Target, a UspA domain-containing protein from Liquorilactobacillus vini: MMKENQPPQLLVCLSNSASNRQTLRLAADLAAGRQAKLSGIYISQSSTLVNDPGLLANFRLAEDLGMKITILYGTDRVHLLSEYAKQKKITTLIYERGYLKG

Starting nanobody, numbered sequentially along the chain: QVQLVESGGGSVQAGGSLRLSCAASGSTASTYNMGWFRQAPGKEREGVAALIPILGLTYYANSVKGRFTVSLDNAKNTVYLQMNSLKPEDTALYYCAATRHWSFDSLNPDLYDYWGQGTQVTVSA

All structures and binding outcomes described here were computed, and none was measured.

## Candidate 1

Leucine in place of the binder's Pro53 (CDR2), with tryptophan in place of Phe104 (CDR3), was predicted to impair binding severely. Pro53 had made no consistent contact, while Phe104 had rested against target Arg60 and hydrogen-bonded through its backbone to Glu63. The candidate could not be placed reliably on the target, and the two replacements could not be judged separately. The starting design remained the parent sequence.

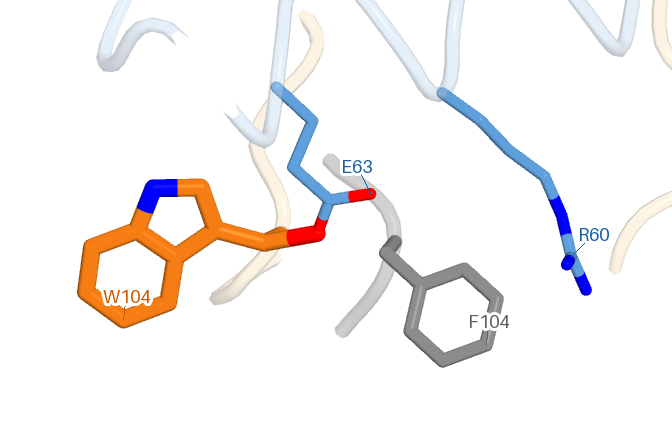
Tryptophan in place of Phe104 near target Arg60 and Glu63, with the old side chain gray, the new one orange and target residues blue. The close-ups each come from a single predicted structure, whose polar contacts are dashed; some don't hold up in repeat predictions, and the text doesn't count them.

## Candidate 2

With leucine in place of both Ile54 (CDR2) and Phe104, predicted affinity rose sharply. Ile54 had packed only against target Ile71, whereas Leu54 reached Tyr42, Leu49, Leu55, Phe59 and Ile71. Leu104 gave up the packing on target Arg60 but kept the backbone bond to Glu63, and binder Trp102 lost contact with Ile71. Branching one carbon farther from the backbone may have let Leu54 fill this hydrophobic patch better, although neither replacement was tested alone. This became the parent sequence.

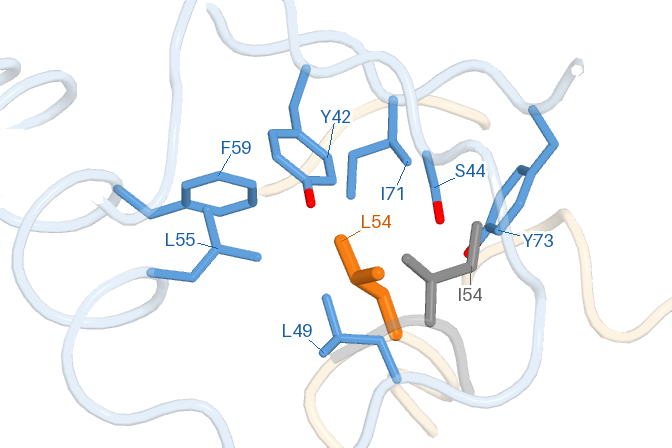
Leucine in place of Ile54, with target Tyr42, Leu49, Leu55, Phe59 and Ile71.

## Candidate 3

Arginine in place of Thr31 (CDR1) and proline in place of Leu104 gave what was expected to be a much weaker binder. Arg31 kept the packing on target Tyr73 and added Ser47. Pro104 lay against target Glu63 but, having no amide hydrogen, could not donate a backbone hydrogen bond. Binder Ser103 also lost its bond to Glu63, while Trp102 and Leu54 lost target Arg60 and Leu49, respectively. Disrupted bonding to Glu63 was a plausible cause, though Arg31 may have contributed. Neither replacement was kept.

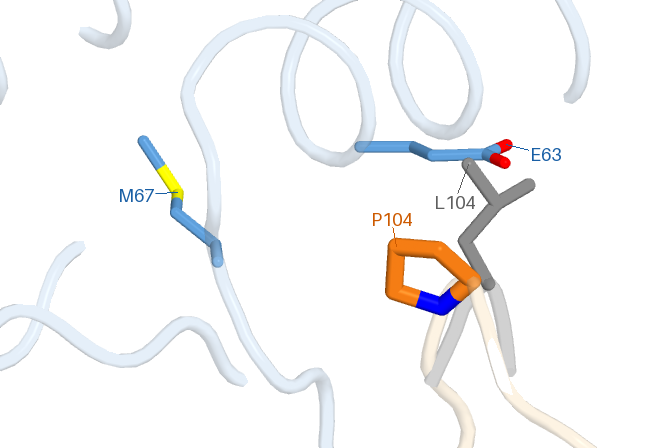
Proline in place of Leu104 near target Glu63 and Met67, with the old binder laid onto the new pose.

## Candidate 4

Threonine in place of Ser30 (CDR1), together with isoleucine in place of Pro53, was predicted to make the nanobody bind far more weakly. Ser30 had grazed target Tyr73 and Pro53 had grazed Leu49; each new residue merely added a faint touch on Ser47. These contacts did not explain the loss, and the pair was dropped.

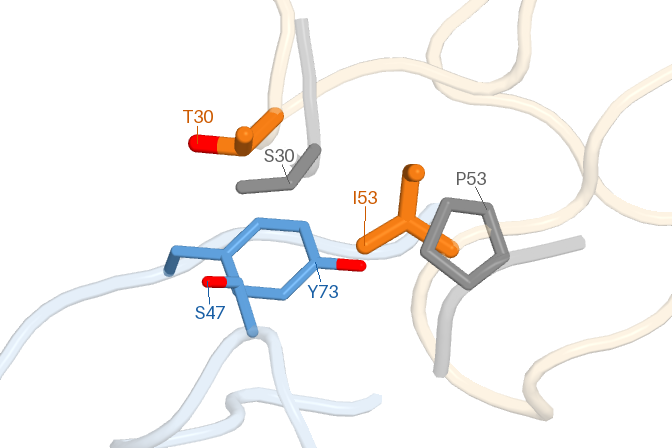
Threonine in place of Ser30 and isoleucine in place of Pro53, with target Ser47 and Tyr73.

## Candidate 5

Predicted affinity fell steeply with glutamate in place of His101 (CDR3). The histidine had packed against target Lys68 and Thr70 and hydrogen-bonded to Thr70. Glu101 only brushed target Ile69 and formed no salt bridge with Lys68. Elsewhere, binder Leu104 gained packing on Glu63 and Leu54 lost Leu49. The flat, hydrogen-bonding ring apparently suited this target strand better than a flexible acid, and His101 stayed.

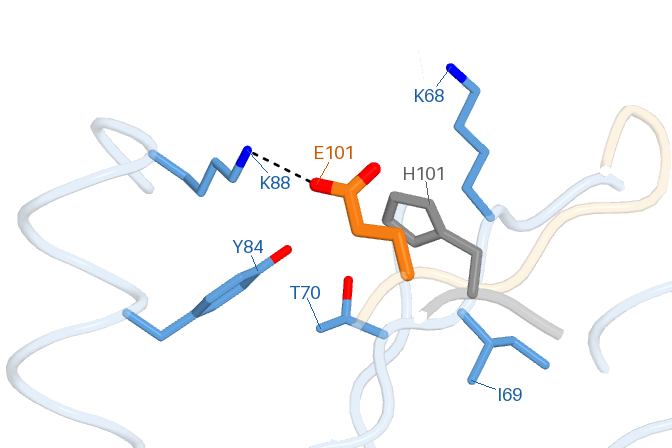
Glutamate in place of His101, with target Lys68, Ile69 and Thr70.

## Candidate 6

Glycine in place of Ser103 (CDR3) was predicted to impair binding greatly. The serine had hydrogen-bonded to target Glu63, and no reliable complex emerged without it. Glycine removes the hydroxyl and loosens the backbone, either of which could have unsettled the loop. The parent sequence was unchanged.

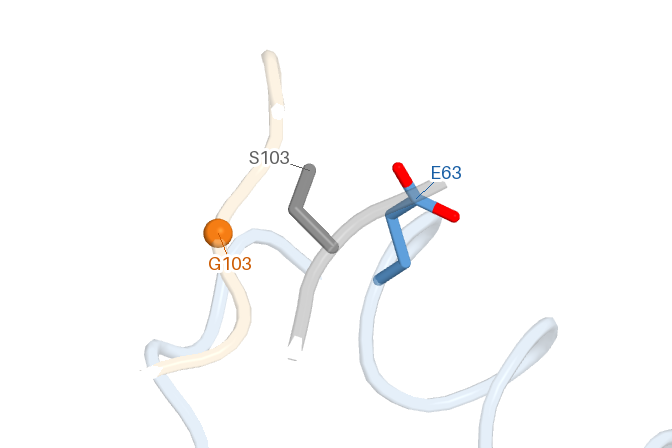
Glycine in place of Ser103, beside target Glu63.

## Candidate 7

The candidate with leucine in place of Ser30 was expected to be a far weaker binder. Where serine had only skimmed target Tyr73, leucine packed against Ser47, and binder Leu54 lost target Leu49. A larger side chain may have nudged the neighboring loops out of position, but the contacts left the size of the drop unexplained. Ser30 was retained.

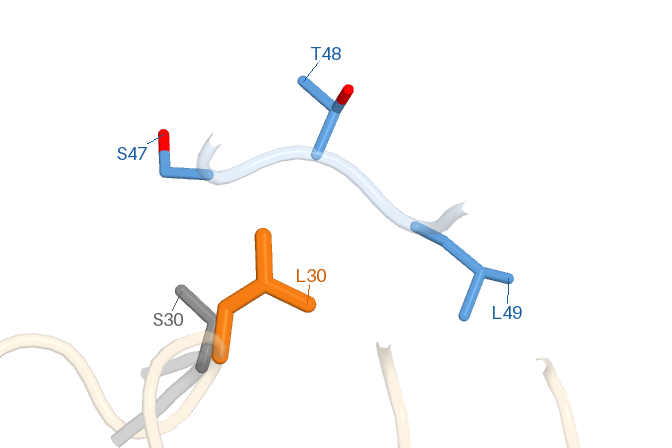
Leucine in place of Ser30, with target Ser47, Thr48 and Leu49.

## Candidate 8

Phenylalanine in place of Asn33 (CDR1) and arginine in place of Ser103 brought a large fall in predicted affinity. Asn33 had been in marginal contact with target Ile71, and Ser103 had bonded to Glu63. Although arginine can pair with glutamate, the candidate's placement was too uncertain to assign contacts or to single out either replacement. Both were discarded.

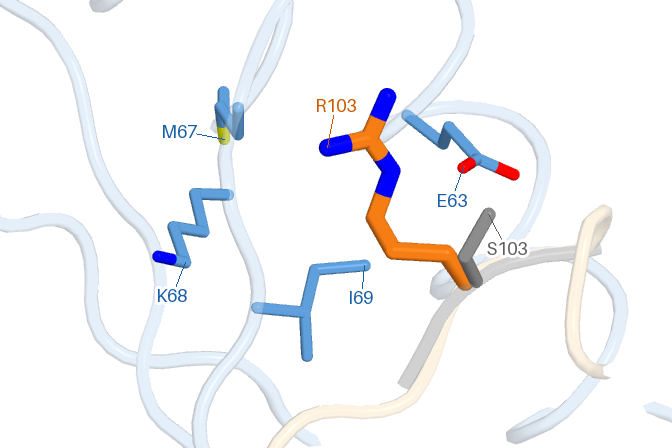
Arginine in place of Ser103 near target Glu63, Met67, Lys68 and Ile69, with the candidate laid onto the parent sequence's pose.

## Candidate 9

With methionine in place of both Leu54 and Trp102 (CDR3), the nanobody was predicted to bind much more weakly. Leu54 had occupied the target's hydrophobic patch. Trp102 had packed against target Leu56, Phe59, Arg60, Glu63 and Ile69, with a backbone-to-backbone hydrogen bond to Ile69. No dependable binding arrangement was found. Flexible methionines may have matched these surfaces poorly, though their separate effects were unknown, and neither was carried forward.

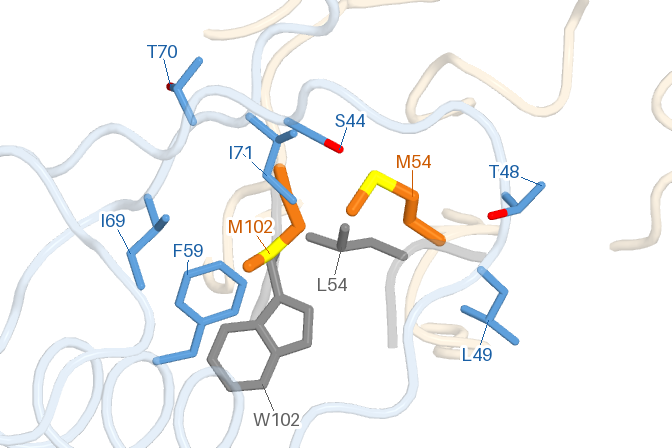
Methionine in place of Leu54 and Trp102, with target residues including Leu49, Phe59, Ile69 and Ile71.

## Candidate 10

Isoleucine in place of Thr31 was predicted to impair binding substantially. Threonine had packed against target Tyr73, whereas the candidate had no trustworthy bound position. Both side chains branch at the same carbon, so the lost hydroxyl or the added bulk may have mattered, but no contact showed which. Thr31 stayed.

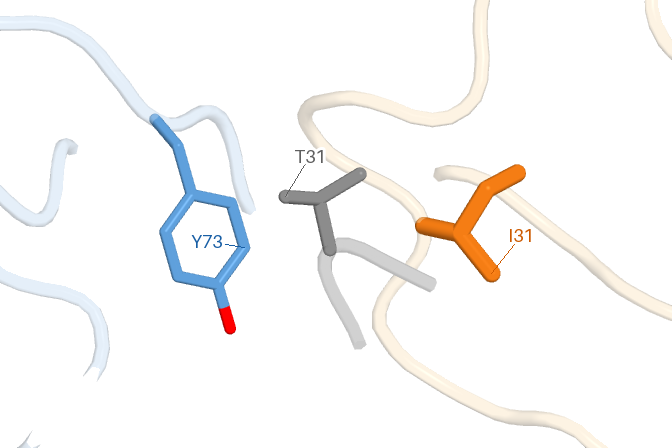
Isoleucine in place of Thr31 near target Tyr73, with the candidate laid onto the parent sequence's pose.

## Candidate 11

Tyrosine in place of Ser103 produced what was expected to be a much weaker binder. The serine's hydrogen bond to target Glu63 gave way to a complex that could not be modelled with confidence. Tyrosine also has a hydroxyl, but probably held it too far from the backbone to serve the same purpose. The replacement was set aside.

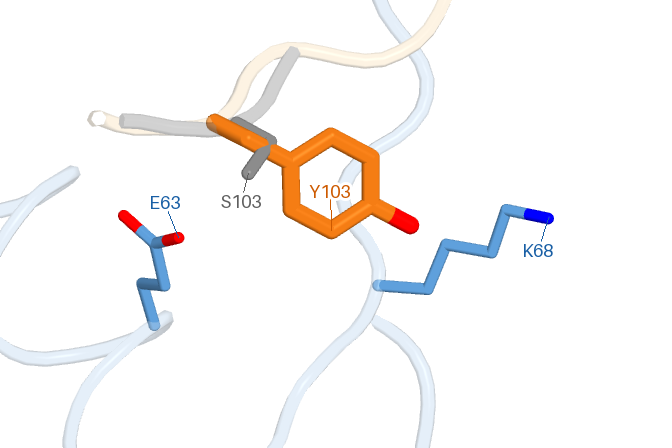
Tyrosine in place of Ser103, with target Glu63 and Lys68.

## Candidate 12

Predicted affinity dropped heavily with isoleucine in place of Trp102. The indole ring had spanned the target helix carrying Leu56, Phe59, Arg60 and Glu63 and the strand carrying Ile69; the candidate found no convincing position. Like methionine, isoleucine is hydrophobic but much smaller, suggesting that this site needed a broad ring. Trp102 was retained.

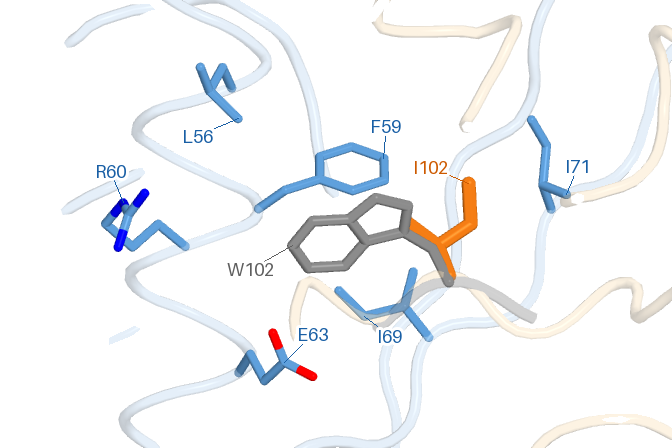
Isoleucine in place of Trp102, with target Leu56, Phe59, Arg60, Glu63, Ile69 and Ile71.

## Candidate 13

Threonine in place of the binder's Leu55 (CDR2) left predicted affinity about the same. The leucine had packed against the target's own Leu55 and Leu56, while threonine only grazed target Leu49 and Val50. Binder Trp102 regained packing on target Ile71. Either that compensated or the leucine's contacts had contributed little. The parent sequence kept its leucine.

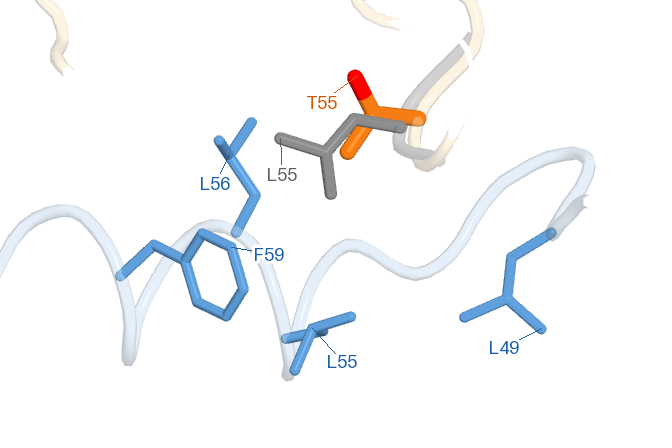
Threonine in place of binder Leu55, with target Leu49, Leu55, Leu56 and Phe59.

## Candidate 14

With isoleucine in place of Ser30, the nanobody was predicted to bind far more weakly. Ile30 traded serine's light touch on target Tyr73 for packing on Leu49, which binder Leu54 lost. Binder Leu104 gained packing on target Arg60 and Glu63. All three larger residues tried at position 30 had accompanied large predicted losses, suggesting a preference for a small side chain despite the added contacts. Ser30 stayed.

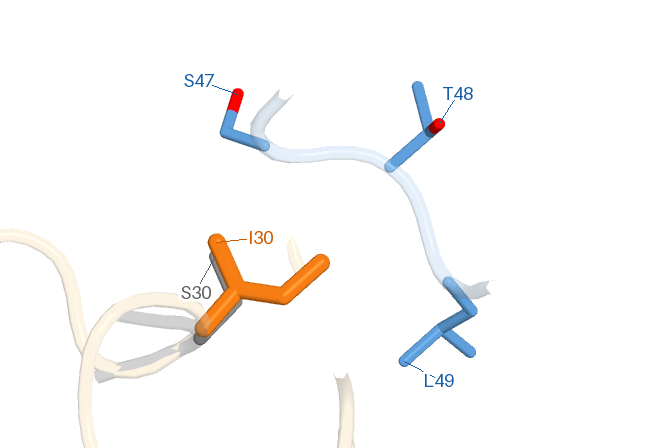
Isoleucine in place of Ser30, with target Ser47, Thr48 and Leu49.

## Candidate 15

Valine in place of Ile52 (CDR2) was predicted to improve binding. Neither residue made a persistent contact with the target, so the interface offered no direct explanation. Removing one carbon may have helped the loop carrying Leu54 to settle. The candidate became the parent sequence.

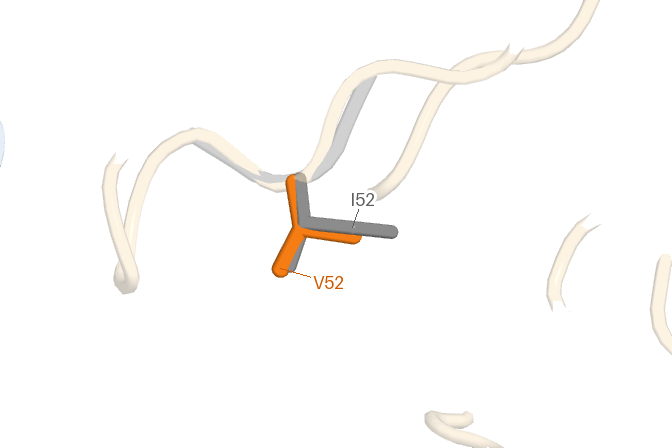
Valine in place of Ile52, with no target residue close enough to be drawn.

## Candidate 16

Predicted affinity rose with arginine in place of Leu104. Leucine had offered only its backbone hydrogen bond to target Glu63. Arginine preserved that bond, formed salt bridges with Glu63 and Asp64, packed against Arg60 and Glu63, and hydrogen-bonded to the Arg60 backbone. Its long, positively charged side chain appeared well matched to this acidic stretch of helix. Arg104 joined Val52 and Leu54 in the parent sequence.

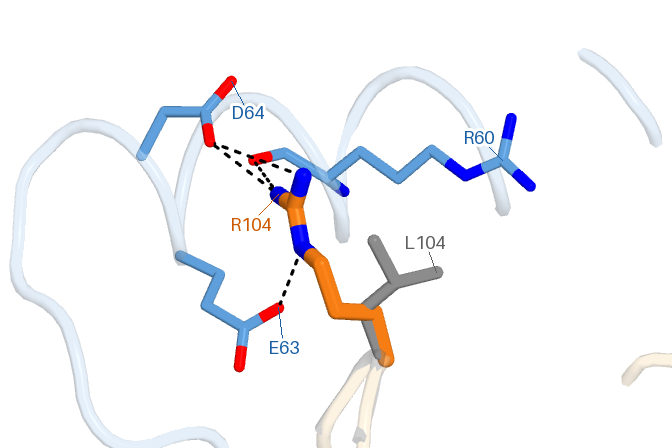
Arginine in place of Leu104, with target Arg60, Glu63 and Asp64.

## Candidate 17

Tyrosine in place of Ser103, now alongside Val52 and Arg104, was predicted to impair binding severely. This time contacts could be assigned: Tyr103 packed against target Lys68 and lacked serine's bond to Glu63. Binder Ser30 gained a hydrogen bond to the target Ser47 backbone. Together with the glycine and arginine candidates, this suggested that position 103 needed a short hydrogen-bond donor. The parent sequence was unchanged.

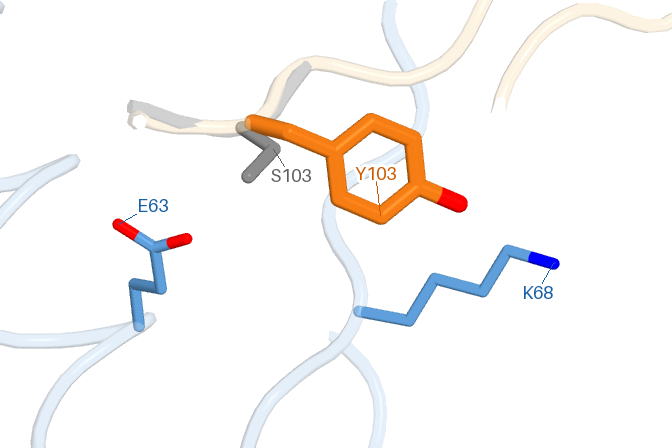
Tyrosine in place of Ser103 in the updated parent sequence, with target Glu63 and Lys68.

## Candidate 18

Leucine in place of Val52 and asparagine in place of Leu54 gave what was expected to be a weaker binder. Position 52 still had no lasting target contact. Leu54 had been packing against target Tyr42, Leu55, Phe59 and Ile71, though no longer Leu49, whereas Asn54 packed only against Ser44. Binder Leu55 lost target Leu55 and His101 lost its packing on Thr70, while Trp102 gained Ile71. A polar amide probably suited the hydrophobic patch poorly, although Leu52 may have shared responsibility. Neither was kept.

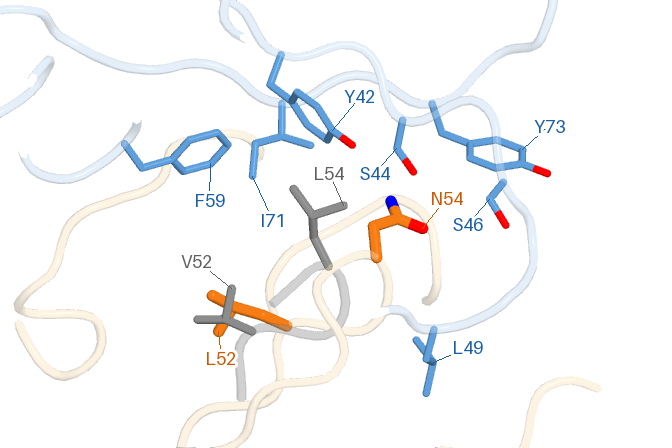
Asparagine in place of Leu54 and leucine in place of Val52, with target residues including Tyr42, Ser44, Phe59 and Ile71.

## Resulting design

Candidate 16 was the best overall, with valine in place of Ile52, leucine in place of Ile54 and arginine in place of Phe104. It was predicted to bind far more tightly than the starting design, through a confidently modelled interface.

Its sequence: QVQLVESGGGSVQAGGSLRLSCAASGSTASTYNMGWFRQAPGKEREGVAALVPLLGLTYYANSVKGRFTVSLDNAKNTVYLQMNSLKPEDTALYYCAATRHWSRDSLNPDLYDYWGQGTQVTVSA

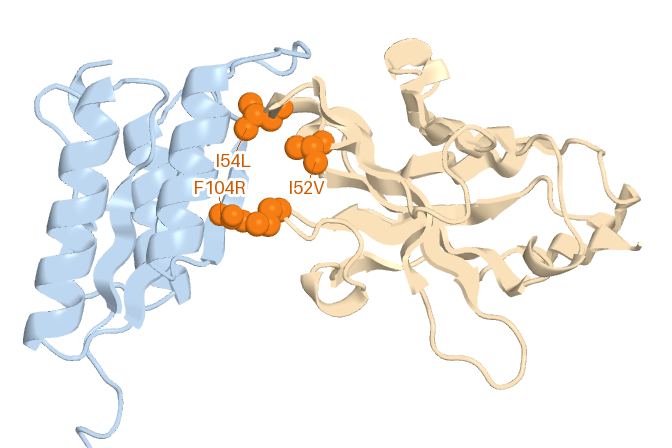
The whole final complex, with the target pale blue, the binder pale orange and side chains that differ from the start as orange spheres.

## What the predictions favored

The predictions favored a CDR3 lying along a target strand, with backbone hydrogen bonds from binder Arg100 to Ile71 and from Trp102 to Ile69. Its preferred side chains were a hydrogen-bonding histidine at 101 for target Lys68 and Thr70, a broad tryptophan at 102 between helix and strand, a small serine at 103 for Glu63, and a positively charged arginine at 104 for Glu63 and Asp64.

In CDR2, they favored hydrophobic leucine at 54 against target Tyr42, Leu55, Phe59 and Ile71, supported by valine at 52. Binder Leu55 and Leu57 both packed against target Leu56, although position 55 tolerated threonine. In CDR1, the small polar Ser30 and Thr31 were preferred, with Thr31 against target Tyr73.

The predictions argued against larger hydrophobic residues at 30 and 31, glutamate at 101, a smaller side chain at 102, and glycine or bulky residues at 103. Replacing Pro53, putting a polar residue at 54 and putting proline at 104 also looked unfavorable, though each was tried only alongside another replacement.